# Design review: a minibinder for a Bifidobacterium single-stranded DNA-binding protein

The starting design was a helical minibinder of 69 residues, set against a single-stranded DNA-binding protein from Bifidobacterium. The structures were all computed, so every effect on binding described here is a prediction, not a measurement.

Target sequence: MTDIITPTLRADGNIGREPVYRAGRDGRRSFAAIRLLKSERRRNPETRRWEDTGVTLVVILKAFGPTADLVGRLVADGRLAKGTPVVATGRLDAPETWTDRQGTVHADPVVIIDTIGIDLLRQARADAARARTDTADSAGTGTARPVAGGGYHWDDETADPWTADPEF

Starting design: GKLSLEEALRIAKELVGNELPEENVIRIWRTVLIHFKVSKEQSIQLFIILLKWLHEAQKKAKKLKKKSQ

Folding the sequences together gives this model.
Amino acid sequence: MTDIITPTLRADGNIGREPVYRAGRDGRRSFAAIRLLKSERRRNPETRRWEDTGVTLVVILKAFGPTADLVGRLVADGRLAKGTPVVATGRLDAPETWTDRQGTVHADPVVIIDTIGIDLLRQARADAARARTDTADSAGTGTARPVAGGGYHWDDETADPWTADPEF
Amino acid sequence: GKLSLEEALRIAKELVGNELPEENVIRIWRTVLIHFKVSKEQSIQLFIILLKWLHEAQKKAKKLKKKSQ
Repeated sequence: MTDIITPTLRADGNIGREPVYRAGRDGRRSFAAIRLLKSERRRNPETRRWEDTGVTLVVILKAFGPTADLVGRLVADGRLAKGTPVVATGRLDAPETWTDRQGTVHADPVVIIDTIGIDLLRQARADAARARTDTADSAGTGTARPVAGGGYHWDDETADPWTADPEF
Repeated sequence: GKLSLEEALRIAKELVGNELPEENVIRIWRTVLIHFKVSKEQSIQLFIILLKWLHEAQKKAKKLKKKSQ
């Protein structure tokens, strides 16, 4: 019995900078990289609301070959842009590292992606929050409330419009 | 559960002693917990893997700096 522990990882966040794409040439595969940002959040005990701690964490999403070419096309089409909320899956690989002037090495984890998608629920929540802000700024635009029965016209049968009547 | 900071720092001390700045160890620990949202056992495994990579990169950077002097 063999137990190989090589998990497929899920990472989510917002695209931080414009993704990098380089088409393959000179025997090198195409390459794409996306900087995925996520802010650490904690509950503020005084306000009892969630707020950012000021810490932003980075994971680098990478793709090679045909997958990178697809990512490049999605970027060119504006479907994967800075700020886009995404979720991705893939496998851990060697981190991106850099050395500061003091000689200290820093690293961002790297995931070689199998899948990437728009986080539609985060996108919808962000759109809703912007709509509430725009409505508050506009003043005089009422908050939507369901209006039961308003505008209903009905022939019983059907009325249906259908019914029996051919015109709308 | 979650991998605690105390456990993470203890693991780091066992694996790499004091050769990495504590801030960098903590940043790896936060990234594993926040970005990946894996089980405690998987978080320990990922933390160890990332620590070892960072440690090797740090040793290489020290070696290159010494040569350039």

The binder met the target through its second and third helices and the loop between them. In helix 2, Arg30 formed a salt bridge with target Glu40, and His35 hydrogen-bonded to the backbone of target Asp12 and Leu57. In the loop, Phe36 nestled among target Leu9, Ala11, Val59, Pro109 and Val111. Helix 3 laid a row of hydrophobic side chains across target Leu92, Pro95 and their neighbors.

At each step, a script mutated the working design, meaning the best so far, and the variant was compared with it.

## 1. L50N and W53H

L50N with W53H underperformed in silico and was dropped. In helix 3, binder Leu50 had rested on target Leu92 and Pro109, while Trp53 covered target Leu92 through Pro95. The variant could not be placed reliably, so its contacts were unknown. Smaller, more polar side chains probably suited this largely nonpolar surface poorly, though neither mutation could be blamed individually.

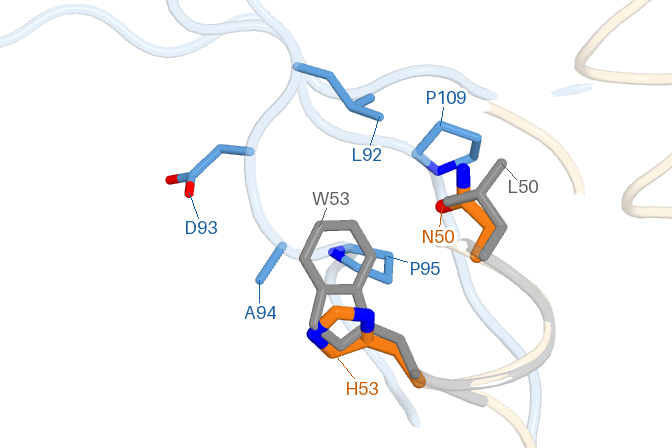
W53H and L50N near target Leu92, Pro95 and Pro109, with old side chains in gray, new ones in orange and target residues in blue. Dashes in these pictures mark polar contacts in a single prediction; the text follows the consensus of the predictions, so the two can differ.

## 2. F36Y and A57V

Combining F36Y and A57V was predicted to weaken binding severely, and neither was kept. Binder Phe36 had filled the hydrophobic pocket beside the loop, and Ala57 in helix 3 had touched target Thr97. No trustworthy binding geometry emerged. A hydroxyl in the pocket or extra bulk against Thr97 could each have been responsible.

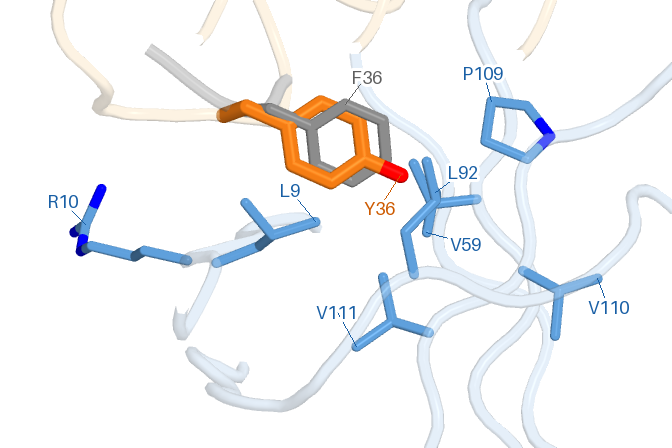
F36Y with target Leu9, Val59, Pro109 and Val111.

## 3. L50V

L50V alone underperformed the working design in silico, so leucine stayed. The variant's position on the target was uncertain. Valine is hydrophobic but shorter than leucine and less favorable in a helix, so spanning target Leu92 and Pro109 may have required the right shape as well as nonpolar character.

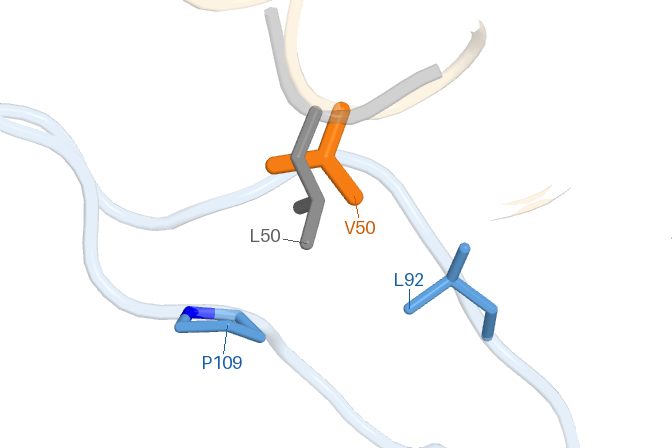
L50V beside target Leu92 and Pro109.

## 4. Q45I

Q45I left predicted binding essentially unchanged and was not adopted. Binder Gln45, in helix 3, had only grazed target Ile5, and isoleucine made no lasting contact. A salt bridge appeared between binder Lys37 and target Asp12 without evident benefit. Position 45 seemed too peripheral for added hydrophobicity to help.

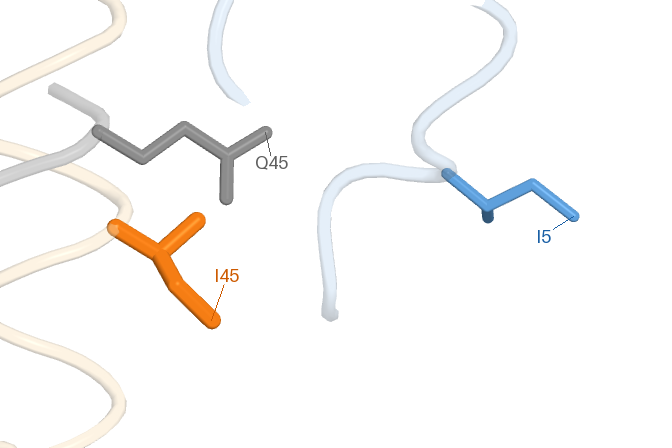
Q45I near target Ile5.

## 5. F36V

With F36V, predicted binding weakened sharply, and the mutation was rejected. The binder's phenyl ring had reached target Leu9, Ala11, Val59, Pro109 and Val111, whereas the valine variant had no dependable placement. A short side chain presumably left much of that pocket empty.

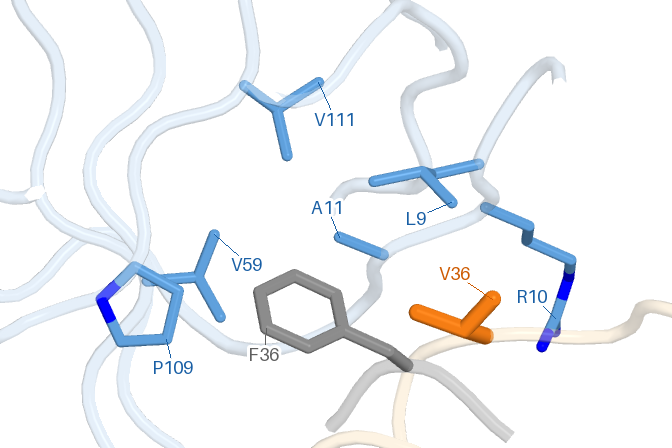
F36V among target Leu9, Ala11, Val59, Pro109 and Val111.

## 6. I34A and I49V

I34A and I49V together outperformed the starting design in silico by a wide margin, and this variant became the working design. In helix 2, binder Ile34 had leaned on target Lys38, Glu40 and Leu57. Alanine gave up that packing but preserved the backbone hydrogen bond to Lys38. In helix 3, binder Val49 still met target Leu92 and also touched Ile5.

Trimming the side chains may have let the helices settle more comfortably. The contacts did not explain so large a gain, however, and neither mutation was tested alone.

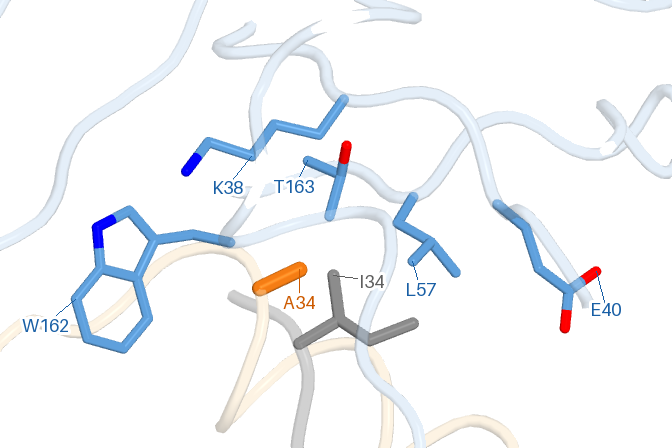
I34A with target Lys38, Glu40 and Leu57.

## 7. N24Q and L50V

The pair N24Q and L50V underperformed badly in silico and was discarded. In helix 2, binder Asn24 had hydrogen-bonded to the backbone of target Val105, while glutamine instead lay against Thr104 and bonded to His106. Binder Val50 retained target Pro109 but lost Leu92, consistent with the shorter reach suspected in step 3. Backbone hydrogen bonds involving binder Lys37 and Gln58 also disappeared. L50V was already a liability, but the share due to N24Q remained unknown.

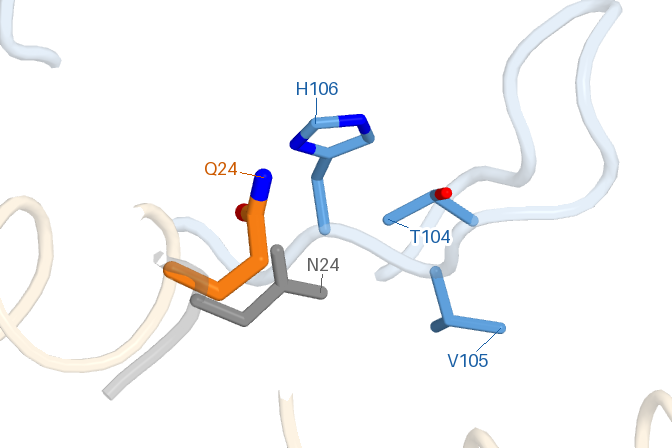
N24Q beside target Thr104, Val105 and His106.

## 8. K37S

K37S was predicted to strengthen binding and joined the working design. In the binder's loop, Lys37 had formed a salt bridge with target Asp12 but also sat near the positive charges of target Lys38 and Arg122. Serine kept the backbone pairing and packing with target Arg10 and added another hydrogen bond to it. Relief of charge repulsion, together with that bond, probably outweighed the lost salt bridge.

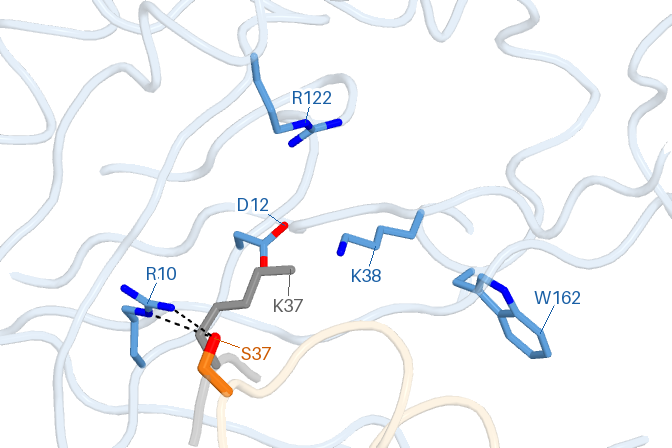
K37S with target Arg10, Asp12, Lys38 and Arg122.

## 9. F36Y

On its own, F36Y caused a large drop in predicted binding, so phenylalanine remained. Binder Tyr36 still touched target Leu9 and Val111 but no longer met Ala11, Val59 or Pro109. Hydrogen bonds from binder Arg27 and Gln58 were lost too. The nonpolar pocket apparently could not accommodate the hydroxyl, which may also have accounted for step 2.

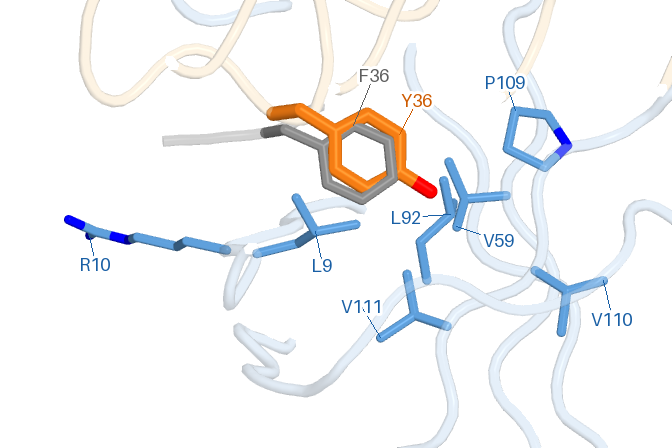
F36Y shown against target Leu9, Val59, Pro109 and Val111.

## 10. I28F and Q45H

I28F plus Q45H underperformed in silico, leaving the working design as it was. In helix 2, binder Ile28 had made no persistent target contact, and phenylalanine reached target Ala107 and Pro109. Meanwhile, binder His45 lost the glutamine's packing against target Ile5, and binder Arg27 lost its bond to the backbone of target Thr56. The new ring may have nudged helix 2 out of place, although the two mutations were not separated.

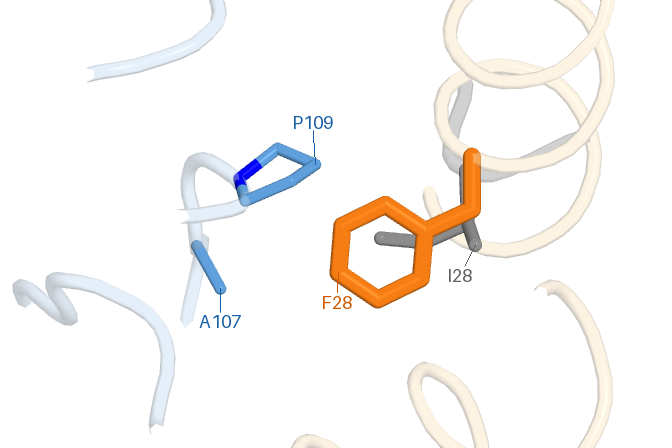
I28F next to target Ala107 and Pro109.

## 11. N24R and V38S

N24R with V38S performed about as well as the working design in silico, and the pair was set aside. Binder Arg24 traded the asparagine's bond to target Val105 for packing against Thr104 and His106 and a hydrogen bond to His106. In the loop, binder Ser38 lost the valine's faint contact with target Leu9, and neighboring Ser37 loosened its hold on target Arg10. Gains and losses may have cancelled.

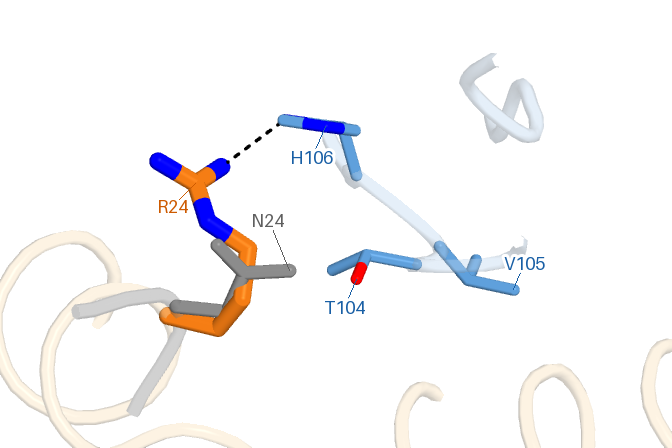
N24R alongside target Thr104, Val105 and His106.

## 12. A34V and Q45L

Predicted binding held about level with A34V and Q45L, and neither was carried forward. Binder Val34 kept the backbone bond to target Lys38 and restored packing against Lys38, Glu40 and Leu57. Binder Leu45 merely brushed target Ile4, Ile5 and Pro7. The recovered packing brought no net gain, which suggested that side-chain contact at position 34 was dispensable and cautioned against crediting step 6 to alanine alone.

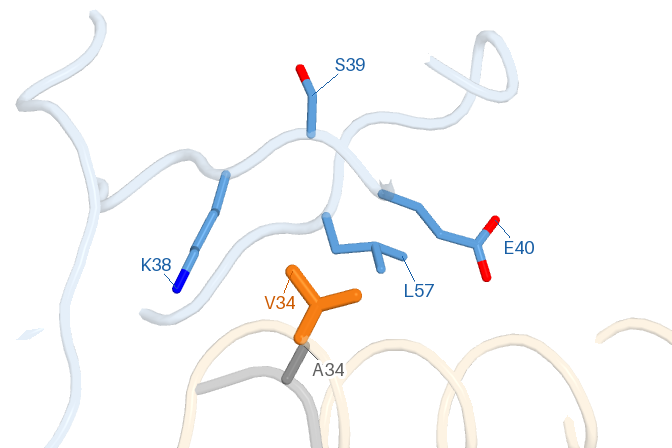
A34V with target Lys38, Glu40 and Leu57.

## 13. L46I

L46I was predicted to weaken binding, and the working design kept its leucine. In helix 3, binder Leu46 had touched target Leu92, and isoleucine touched both Leu92 and Leu9. Binder Ser37, however, stopped packing against target Arg10. These small changes did not clearly explain the decline.

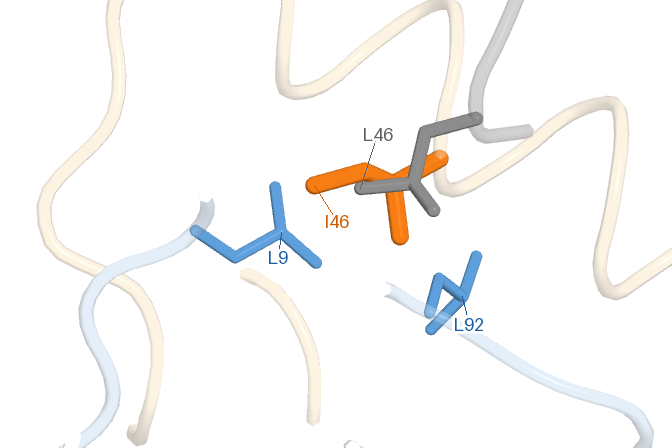
L46I near target Leu9 and Leu92.

## 14. N24R and W53Y

Together, N24R and W53Y outperformed the working design in silico, and both were adopted. Binder Arg24 kept the backbone bond to target Val105 while adding a bond to His106 and packing against Thr104. Binder Tyr53 covered target Ala94 and Pro95, giving up the tryptophan's contacts with Leu92 and Asp93. Binder Val49 and Leu50 now reached Pro95 as well, though Arg27 and Gln58 lost hydrogen bonds to the target backbone.

The smaller ring may have let helix 3 close around the proline. Since N24R had come with a different partner in step 11, neither mutation could take sole credit.

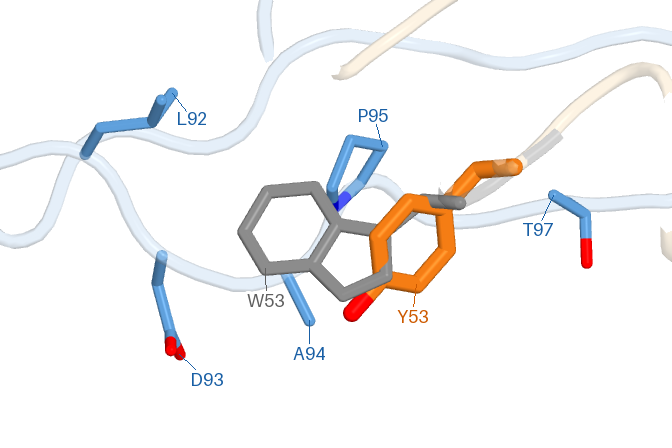
W53Y with target Leu92, Asp93, Ala94 and Pro95.

## 15. H35F and A57K

A steep loss of predicted binding followed H35F and A57K, and both were rejected. At the end of helix 2, binder His35 had combined packing with hydrogen bonds to the backbone of target Asp12 and Leu57. Phenylalanine occupied much the same site but made none of those bonds, and binder Ser37 lost its backbone pairing with target Arg10. Binder Lys57 only skimmed target Thr97 and Val105. Leaving backbone groups without their histidine partner was a plausible cause, though the lysine may have contributed.

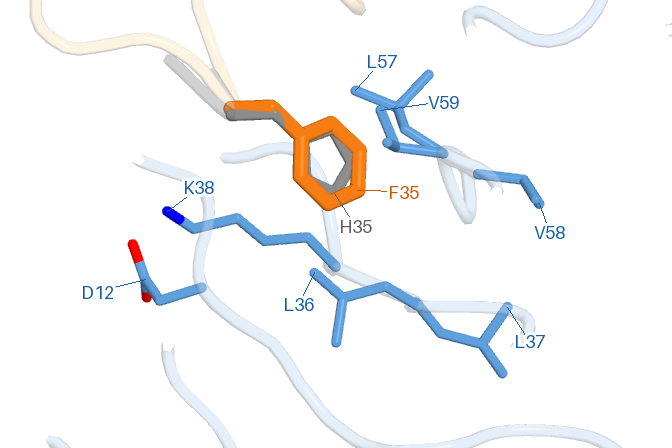
H35F among target Asp12, Leu36, Lys38, Leu57 and Val59.

## 16. H35L and F36I

H35L with F36I heavily underperformed in silico and went no further. Binder Leu35 lost the histidine's hydrogen bonds and moved toward target Ala11, Val59 and Pro109, part of the pocket that Phe36 had filled. Binder Ile36 left that pocket and took over the backbone pairing with target Arg10 from Ser37. Binder Ala34 also lost its bond to target Lys38. The segment appeared to have slipped by one residue, disrupting both its polar and its hydrophobic anchoring.

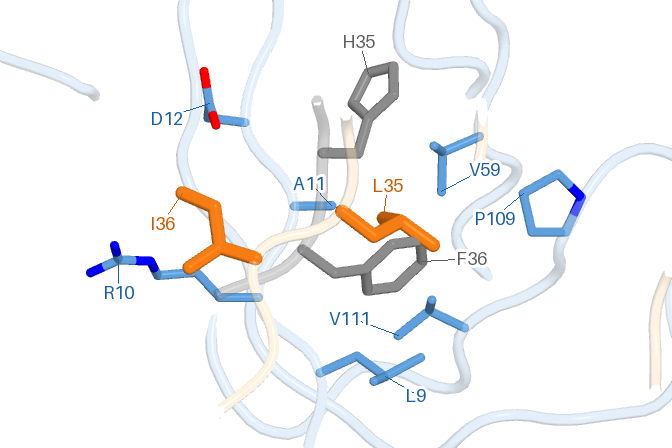
H35L and F36I with target Leu9, Arg10, Ala11, Asp12, Val59 and Pro109.

## 17. V16Y and L46I

V16Y combined with L46I was predicted to strengthen binding, and the variant became the working design. Position 16, in binder helix 1, made no stable target contact as either valine or tyrosine. Binder Ile46 again reached target Leu9 as well as Leu92, while binder Arg24 lost its bond to target Val105.

The contacts left the gain unexplained, since L46I alone had underperformed in step 13. Tyr16 may have acted through the binder's own fold, or the mutations adopted in step 14 may have changed how isoleucine fitted.

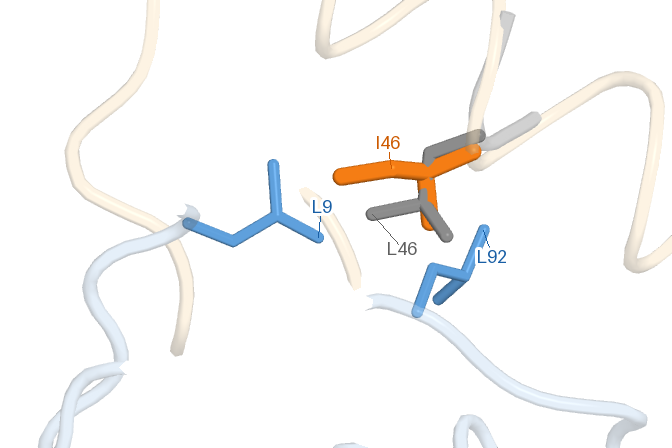
L46I shown with target Leu9 and Leu92.

## The final design

The best design overall came from step 17 and carried V16Y, N24R, I34A, K37S, L46I, I49V and W53Y. It far outperformed the starting design in silico, and its interface was predicted with confidence.

Final design: GKLSLEEALRIAKELYGNELPEERVIRIWRTVLAHFSVSKEQSIQIFIVLLKYLHEAQKKAKKLKKKSQ

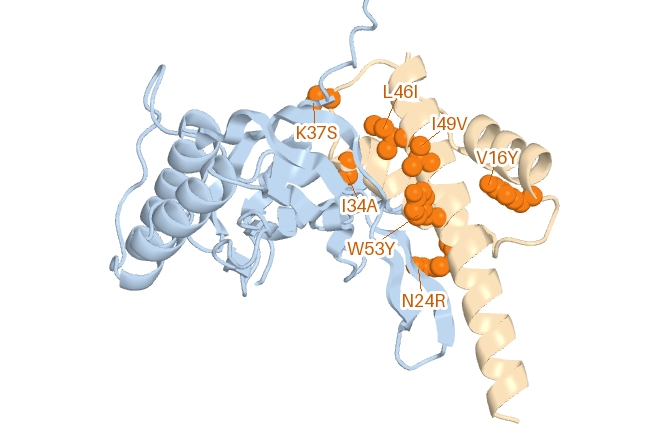
The whole final complex, with the target in pale blue, the binder in pale orange and side chains that differ from the start as orange spheres.

## What the target wants from a binder

The predictions favored an anchor at binder positions 35 to 37. Position 36 called for phenylalanine in the pocket of target Leu9, Ala11, Val59, Pro109 and Val111, where both tyrosine and valine were costly. Position 35 appeared to need histidine's hydrogen bonds to the backbone of target Asp12 and Leu57, although its nonpolar replacements were only tested in pairs. At 37, neutral serine was preferred to lysine near target Arg10, Lys38 and Arg122.

Along helix 3, the models favored hydrophobic coverage of target Leu92, Pro95 and Pro109, with leucine at binder position 50. Val49 and Tyr53 arrived in beneficial pairs, while the value of Ile46 depended on context. In helix 2, the best design used Ala34 for its backbone bond to target Lys38, Arg30 for a salt bridge to target Glu40, and Arg24 to reach target His106.

The predictions argued against altering Phe36, removing the polar ring at 35, shortening Leu50 or keeping a positive charge at 37. Hydrophobic substitutions at peripheral position 45 brought no evident gain, and extra contacts alone did not reliably improve predicted binding.